The surface this binder covers is a patch where strands and loops meet, close to both ends of the target chain. Its middle is greasy and partly aromatic, and its rim is rich in positive charge. The target is a MmcQ/YjbR family DNA-binding protein from Methanosarcinales, and the stretch shown may be one domain of it. The binder is a 63-residue miniprotein.

Target sequence: MRSYSEKEMKDLRCTFEKTVLNWSHVTQKKTFGCPSYQADGKTFAILVTKGVLITKIDMAVKDTLPDQHQDGAIHTSKRNIEHWIRVPMNNEAEIEEIIPIVRRSSEIVLQEE

Starting binder sequence: NNLLGGPMSLKQTRKVIKKMYDEGEISKEVYKKAMKTVKGYEGLTLMDVLILVVLVKQEIASQ

The two are predicted to dock like this:
């Protein structure tokens, strides 16, 4: 399964992590070959080739993203993943715009019991 | 969303994936790929299985 190519993503991953791994309570692990990020053990983001999966969405923050290349919501009504989205991340300039939605996802998972 | 256990055995993981398929949450193609992928892993949590399903769904949709 090739959901993530480190060859293609190395520079994007490194830049993304410079910000995200500075946040309190955040750790990284590999999940099925994809870098995944946890706040107190609760996953809030997963890197894939040319994108990032976001597990908790604040719609106000989402509305600040460019419209292009969004894949939309990823749903299953029975497993609580109904509001995951994939946000395209194709170059380093996009990372700064994506960070607020990633940050908000981390804050939401920290507030969950 | 029962994140009660930490790591699951391979048998438990496959039981979760099969239940998702039997309940119509995932297609046969997603089920087959997920079942094949988990062969290389032990100690997956329920969250890990949900991530796997999402990754497989996206891989299939991108083809």

Every structure and every verdict on binding here comes from computed prediction; nothing was measured.

In the starting model, the binder's third helix does most of the work. Its Ile51 rests against the target's Thr31, Ile46 and Trp84, while Leu52 and Leu55 reach Met1, with Phe32 beside Leu52 and Ser3 and Cys34 beside Leu55. Binder Asp48 forms a salt bridge with target Lys29. Nearer the rim, binder Glu25 pairs with target Arg79. This design is the first baseline. Each variant below is compared with the baseline of its moment, which is replaced only when a variant is predicted to do better.

### Variant 1: L50D

L50D in the binder: likely a far better binder than the baseline. Position 50 lies on helix 3, where the old leucine rests against target Ile81. The new aspartate forms a salt bridge with target Arg79 and touches Trp84, and neighboring Ile51 also picks up Phe32. A likely reason is that a polar side chain suits the surroundings of charged Arg79 better than a greasy one. The change is kept, so the baseline now carries Asp50.

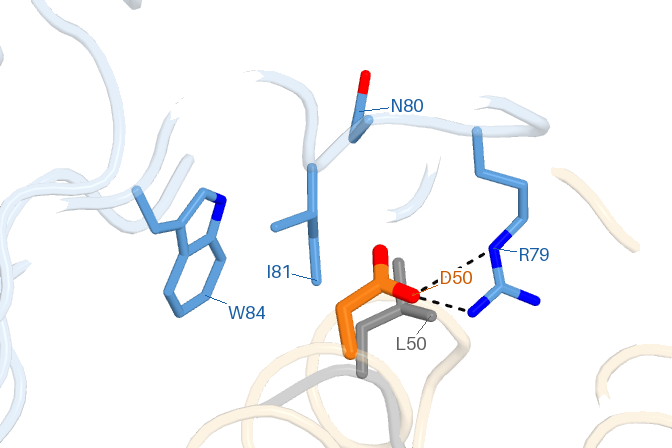
Close-up of L50D, with the old side chain in gray, the new one in orange and the target's Arg79, Asn80, Ile81 and Trp84 in blue. The close-ups each come from a single predicted structure, whose polar contacts are dashed; the description keeps to bonds found in a majority of the models.

### Variant 2: E23D and T37S

The model says E23D with T37S leaves the interface with the target about as strong as before. At position 23, on helix 1, glutamate only grazes target Lys78, while the aspartate's backbone hydrogen bonds to it. At position 37, on helix 2, threonine and serine both make only slight contact, at Met1 and, for serine, Phe32 too. Asp48 and Ile51 lose their contacts with Phe32. Both swaps are chemically mild, which probably explains the small effect. The baseline stays as it was.

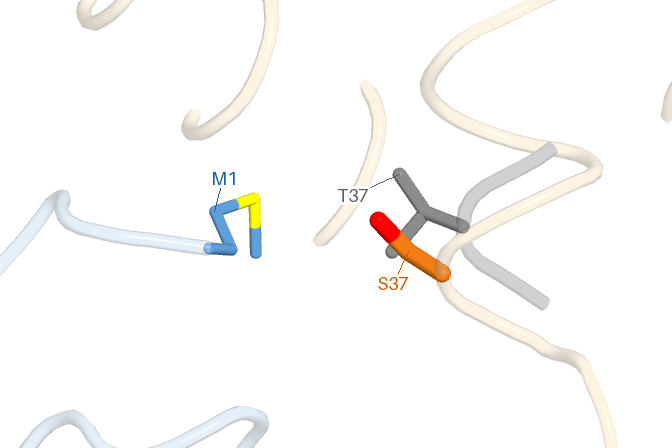
Close-up of T37S beside the target's Met1.

### Variant 3: N2L and D50L

The variant with N2L and D50L is predicted to lose affinity, and by a wide margin. Residue 2, in a loop, has no steady target contact before or after. Leu50 gives up the salt bridge with Arg79 and the contact with Trp84, keeping only a light touch on Thr76. Met47 also loses Thr43, and Ile51 loses Phe32. D50L simply undoes the first change, which is enough to account for the drop; leucine, one infers, has nothing polar to offer Arg79. The baseline keeps Asn2 and Asp50.

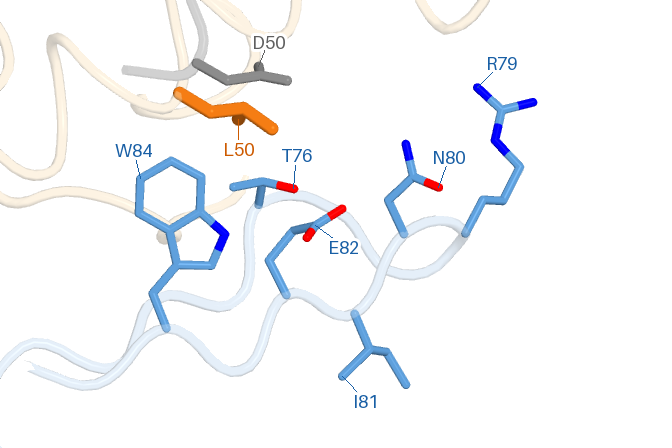
Close-up of D50L, with the target's Thr76, Arg79, Asn80, Ile81, Glu82 and Trp84.

### Variant 4: E23D and D50L

The variant with E23D and D50L, modelled in complex with the target, is seemingly a far weaker binder. Asp23 makes no steady contact this time. Leu50 lies against Arg79 and Ile81, but the salt bridge is gone, and Ile51 again loses Phe32. The return to leucine is the likelier culprit, since touching Arg79 with a greasy side chain does not replace a polar interaction. The baseline is unchanged.

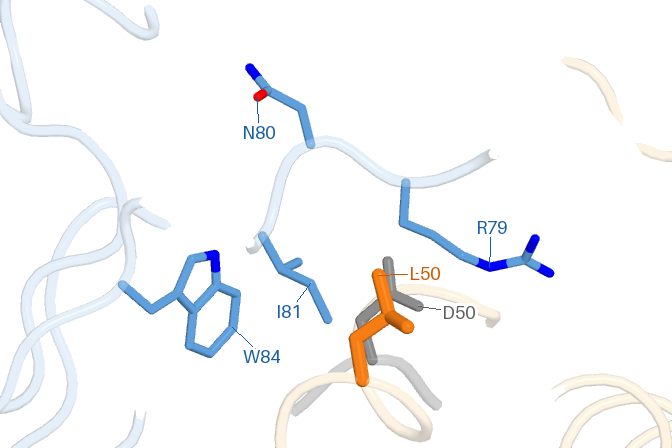
Close-up of D50L, with the target's Arg79, Asn80, Ile81 and Trp84.

### Variant 5: D50H

If D50H is tested, it should come out behind the baseline. Histidine trades aspartate's contacts with Arg79 and Trp84 for one with Thr76. Histidine is neutral or positively charged, so it is probably a poor partner for a positive arginine. Asp50 stays in the baseline.

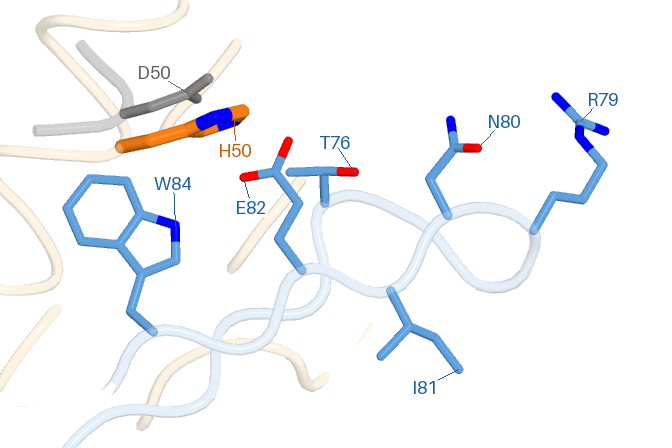
Close-up of D50H, with the target's Thr76, Arg79, Asn80, Ile81, Glu82 and Trp84.

### Variant 6: T37I and Q58I

T37I with Q58I in the binder: likely a better binder than the baseline. On helix 2, Thr37 only grazes Met1, whereas Ile37 settles against both Met1 and Phe32. Near the end of helix 3, Gln58 touches Ile74, and Ile58 adds Leu53. Greasy side chains probably suit these greasy neighbors, though the pair doesn't show how much each change contributes. Both are carried forward.

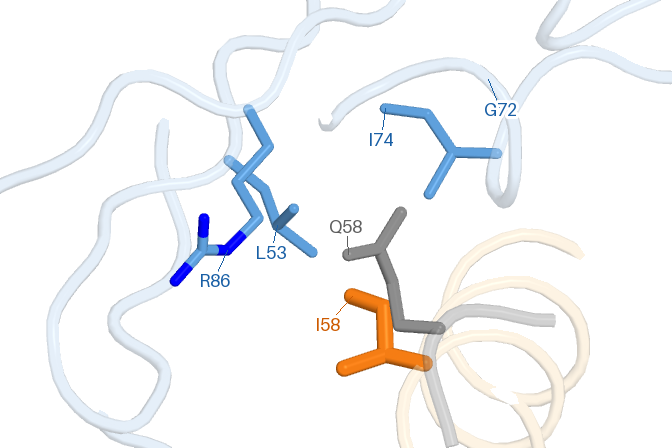
Close-up of Q58I, with the target's Leu53, Gly72, Ile74 and Arg86.

### Variant 7: D50N

The model says D50N leaves the interface with the target about equally strong. In the current baseline model, Asp50 sits against Ile81 and Trp84 without its earlier salt bridge to Arg79. Asn50 keeps Trp84 and loses Ile81. Asparagine is similar in size and still polar, which suggests that the negative charge is not essential here. The baseline keeps Asp50.

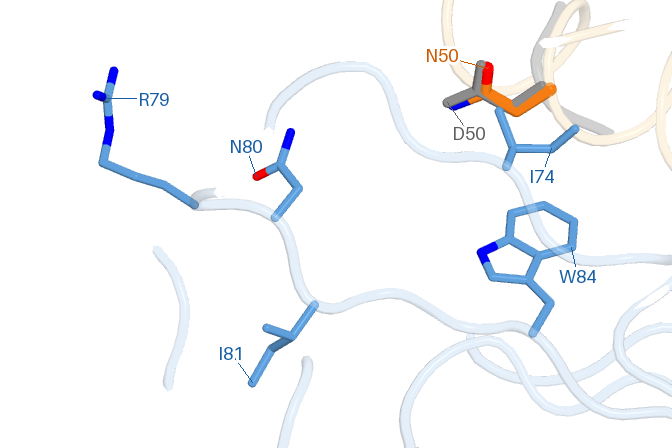
Close-up of D50N, with the target's Ile74, Arg79, Asn80, Ile81 and Trp84.

### Variant 8: I37P and I51M

The variant with I37P and I51M is predicted to lose a great deal of affinity. In the baseline, Ile37 covers Met1 and Phe32, while Ile51 sits among Thr31, Ile46 and Trp84. With both changed, the prediction no longer settles on a trustworthy placement, so there are no new contacts to read. Proline tends to disrupt helices, and position 37 is in one, but the two changes are not separated. Both isoleucines stay.

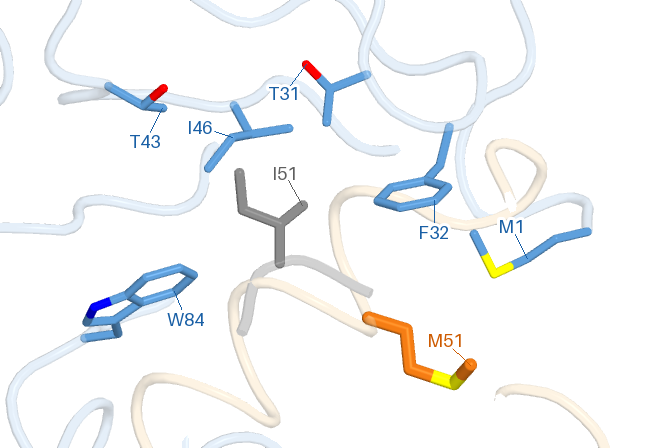
Close-up of I51M, with the variant laid onto the earlier design's pose, near the target's Met1, Thr31, Phe32, Thr43, Ile46 and Trp84.

### Variant 9: E25S and D48N

The variant with E25S and D48N, modelled in complex with the target, is seemingly a far weaker binder. Loop residue Glu25 rests against Ser77, while Ser25 only brushes His75. On helix 3, Asp48 sits against Phe32, and Asn48 makes just a faint contact there. Asparagine lacks the negative charge that Asp48 paired with Lys29 in the starting model, which may matter. This pair alone cannot say which change costs more. Neither is kept.

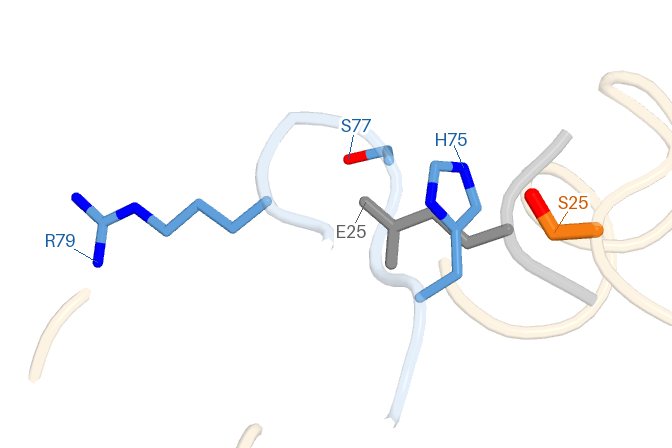
Close-up of E25S, with the target's His75, Ser77 and Arg79.

### Variant 10: E25S

If E25S is tested, it should come out about level with the baseline. Ser25 has only slight contact with Ser77 and Lys78. Elsewhere, the backbones of Glu23 and Leu46 gain hydrogen bonds to Lys78 and Arg79, and Val56 reaches Met1, gains that may offset the smaller side chain. Set beside the previous variant, this result points to D48N as the main source of that loss. The baseline keeps Glu25.

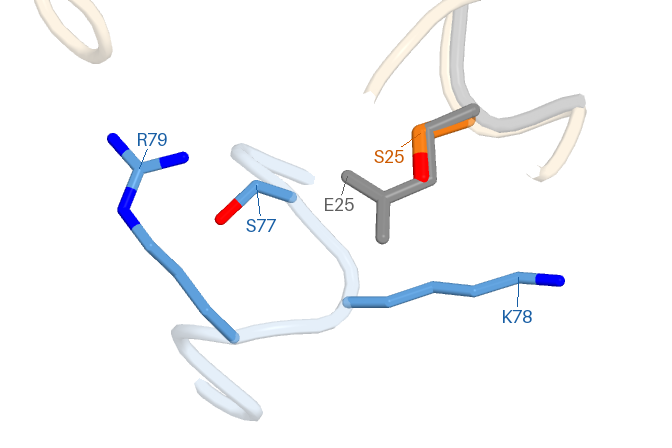
Close-up of E25S, with the target's Ser77, Lys78 and Arg79.

### Variant 11: L52T and L55A

L52T with L55A in the binder: likely a far poorer binder than the baseline. Leu52 covers Met1 and Phe32. Leu55 touches Met1, Ser3, Phe32 and Cys34, and its backbone hydrogen bonds to Ser3. With both changed, no dependable placement emerges. The new side chains are smaller, and threonine is more polar, so lost greasy contact is a fair inference, with the blame unshared out. Both leucines stay.

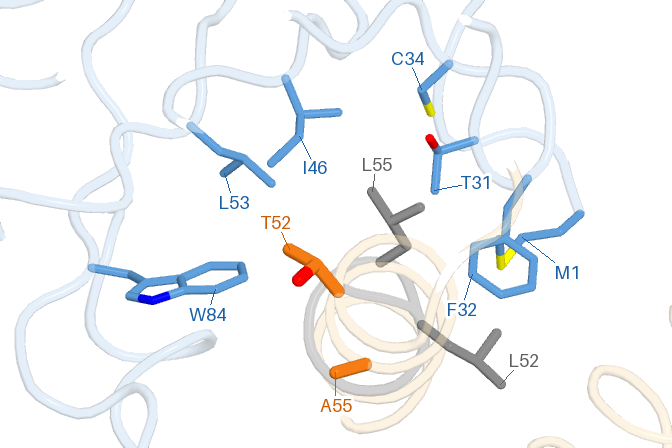
Close-up of L52T and L55A, with the variant laid onto the earlier design's pose, near the target's Met1, Thr31, Phe32, Cys34, Ile46, Leu53 and Trp84.

### Variant 12: L55Y and I58L

The model says L55Y with I58L greatly weakens the interface with the target. Again the binder has no reliable modelled position, so the old contacts of Leu55, and those of Ile58 with Leu53 and Ile74, have no clear successors. Tyrosine is much bulkier than leucine and may not fit, while I58L is the milder swap. Still, the two were not tried apart. The baseline is unchanged.

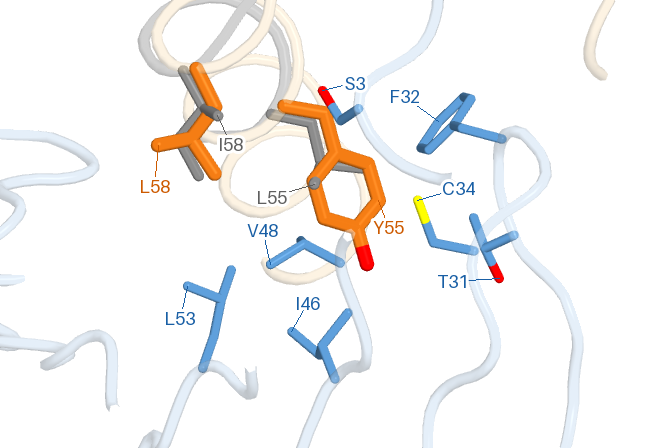
Close-up of L55Y and I58L, with the target's Ser3, Thr31, Phe32, Cys34, Ile46, Val48 and Leu53.

### Variant 13: E25Q and L52F

The variant with E25Q and L52F is predicted to lose affinity heavily. Gln25 has no steady contact. Phe52 does find greasy company in Phe32, Ile46 and Leu53, but the whole binder shifts and Ile37 loses Phe32. The larger aromatic ring may be what displaces it, though E25Q could contribute. The baseline keeps Glu25 and Leu52.

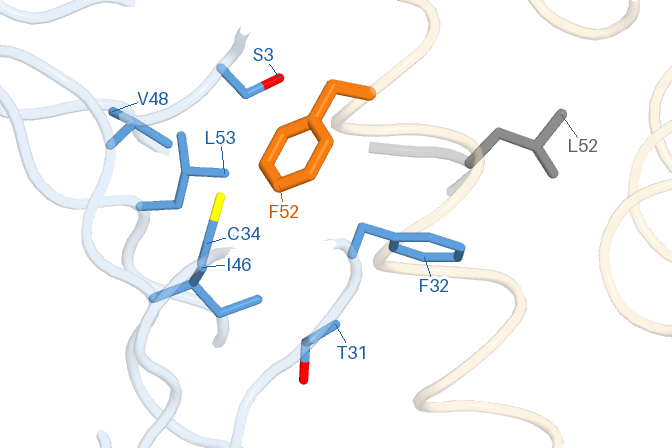
Close-up of L52F, with the old binder laid onto the new pose, near the target's Ser3, Thr31, Phe32, Cys34, Ile46, Val48 and Leu53.

### Variant 14: I37W

The I37W variant, modelled in complex with the target, is seemingly a weaker binder. Trp37 keeps Met1 but loses Phe32. A new salt bridge between binder Glu23 and target Lys78 does not make up for it in the prediction. Tryptophan's bulk is the probable problem, since it is as greasy as this spot seems to like. Ile37 stays.

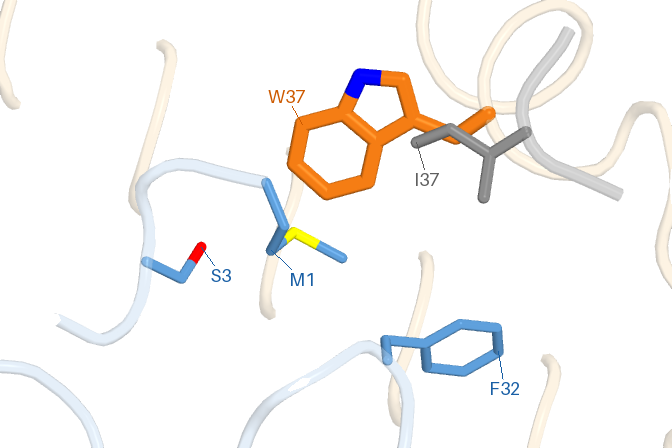
Close-up of I37W, with the target's Met1, Ser3 and Phe32.

### Variant 15: I37E and D50Y

If I37E and D50Y are tested together, they should come out behind the baseline. Glu37 only skims Met1 and loses Phe32. Tyr50 lies against Arg79, Asn80 and Ile81, while Glu23 and Glu25 both gain salt bridges with Arg79. Those extra contacts don't rescue the variant. A charged side chain beside Met1 and Phe32 is a plausible cost, but the share due to D50Y is unknown. The baseline is unchanged.

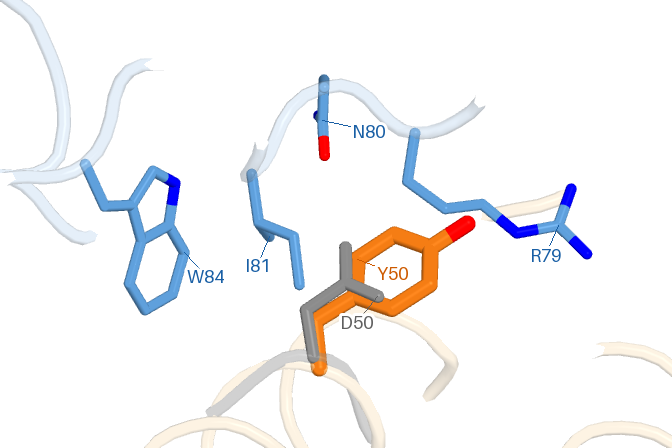
Close-up of D50Y, with the target's Arg79, Asn80, Ile81 and Trp84.

### Variant 16: G5Y and M47Q

G5Y with M47Q in the binder: likely a better binder than the baseline. Gly5, in a loop, has no steady contact, while Tyr5 rests against Lys42 and hydrogen bonds to Glu112. On helix 3, Met47 touches Trp84, and Gln47 instead hydrogen bonds to the backbone of Thr43. Side chains able to hydrogen bond probably suit these polar surroundings, although the gain cannot be divided between the two. Both join the baseline.

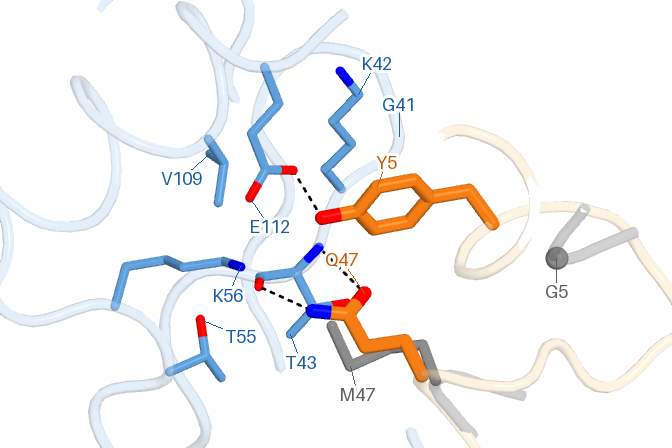
Close-up of G5Y and M47Q, with the target's Gly41, Lys42, Thr43, Thr55, Lys56, Val109 and Glu112.

### Variant 17: D48W and L52A

The model says D48W with L52A severely weakens the interface with the target. Asp48 and Leu52 both sit against Phe32 in the baseline, and with the two replaced the prediction finds no dependable placement. One change swaps a small acid for a large aromatic, and the other trims a greasy side chain. Either could hurt, and nothing here separates them. Both original residues stay.

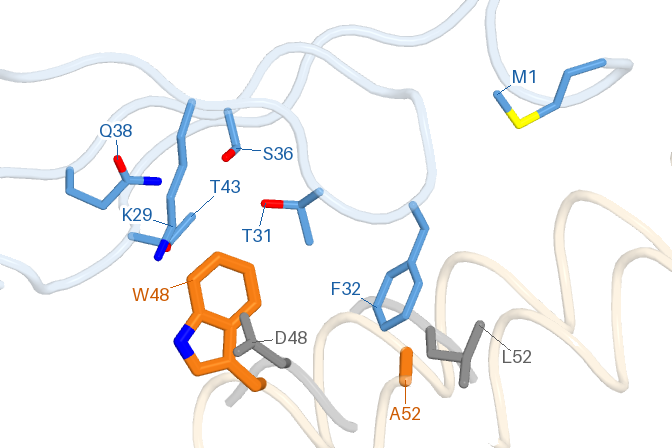
Close-up of D48W and L52A, with the target's Met1, Lys29, Thr31, Phe32, Ser36, Gln38 and Thr43.

### Variant 18: V16Y and L55N

The variant with V16Y and L55N is predicted to lose affinity by a large margin. On helix 1, Tyr16 makes fuller contact with Arg79 than Val16 did. Asn55 holds Met1 and hydrogen bonds to Ser3, but loses Phe32 and Cys34. Asp48 regains its salt bridge with Lys29, while Asp50 loses the one with Arg79. Polar asparagine is probably a poor substitute for leucine among greasy neighbors, though V16Y may share the blame. The baseline is unchanged.

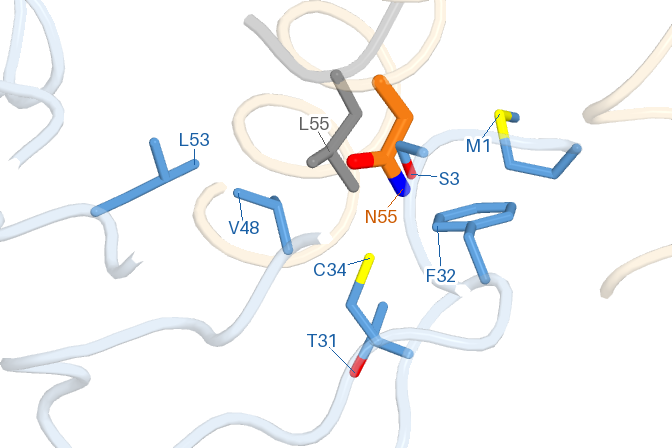
Close-up of L55N, with the target's Met1, Ser3, Thr31, Phe32, Cys34, Val48 and Leu53.

### Variant 19: Q47L and D48I

The variant with Q47L and D48I, modelled in complex with the target, is seemingly a far weaker binder. No trustworthy placement remains to compare. Leucine cannot make Gln47's hydrogen bond to Thr43, and isoleucine has no charge to offer near Lys29, so losing polar groups is a reasonable suspicion for the pair. The baseline keeps Gln47 and Asp48.

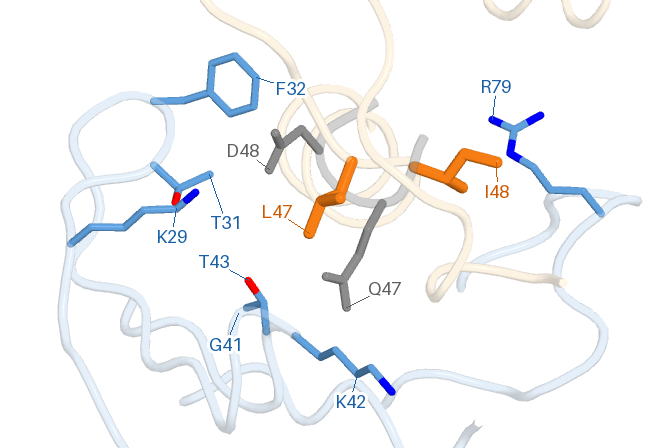
Close-up of Q47L and D48I, with the variant laid onto the earlier design's pose, near the target's Lys29, Thr31, Phe32, Gly41, Lys42, Thr43 and Arg79.

### The final design

The last baseline is the best design overall. It carries G5Y, T37I, M47Q, L50D and Q58I, and is predicted to bind far better than the start.

Final binder sequence: NNLLYGPMSLKQTRKVIKKMYDEGEISKEVYKKAMKIVKGYEGLTLQDVDILVVLVKIEIASQ

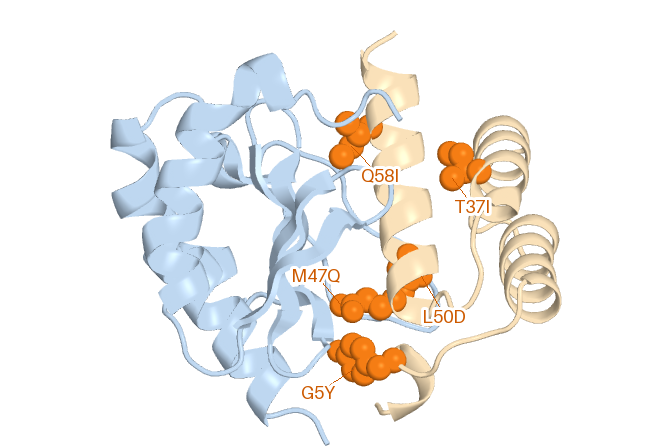
The whole final complex, with the target in pale blue, the binder in pale orange and the side chains that differ from the start as orange spheres.

### What this target wants from a binder

The predictions favor a greasy core on helix 3. Leu52 and Leu55 meet the target around Phe32, and every replacement tried at either position fell far behind, though always alongside another change. Ile51 sits centrally too, but its one test was also paired. Isoleucine is favored at 37, against Met1 and Phe32: tryptophan alone did worse, and proline and glutamate appeared only in losing pairs. Isoleucine also looks suitable at 58, near Leu53.

Around that core, polarity pays. Position 50 favors aspartate, with asparagine about as good; leucine and histidine are best avoided. Aspartate at 48 looks important, since asparagine is the probable cause of one large loss, and tryptophan and isoleucine fell in losing pairs. Gln47 and Tyr5 arrived together in a winning pair and add hydrogen bonds to Thr43 and Glu112, so both are worth keeping, with their separate worth unsettled. Position 25 is more forgiving, as serine alone changed little.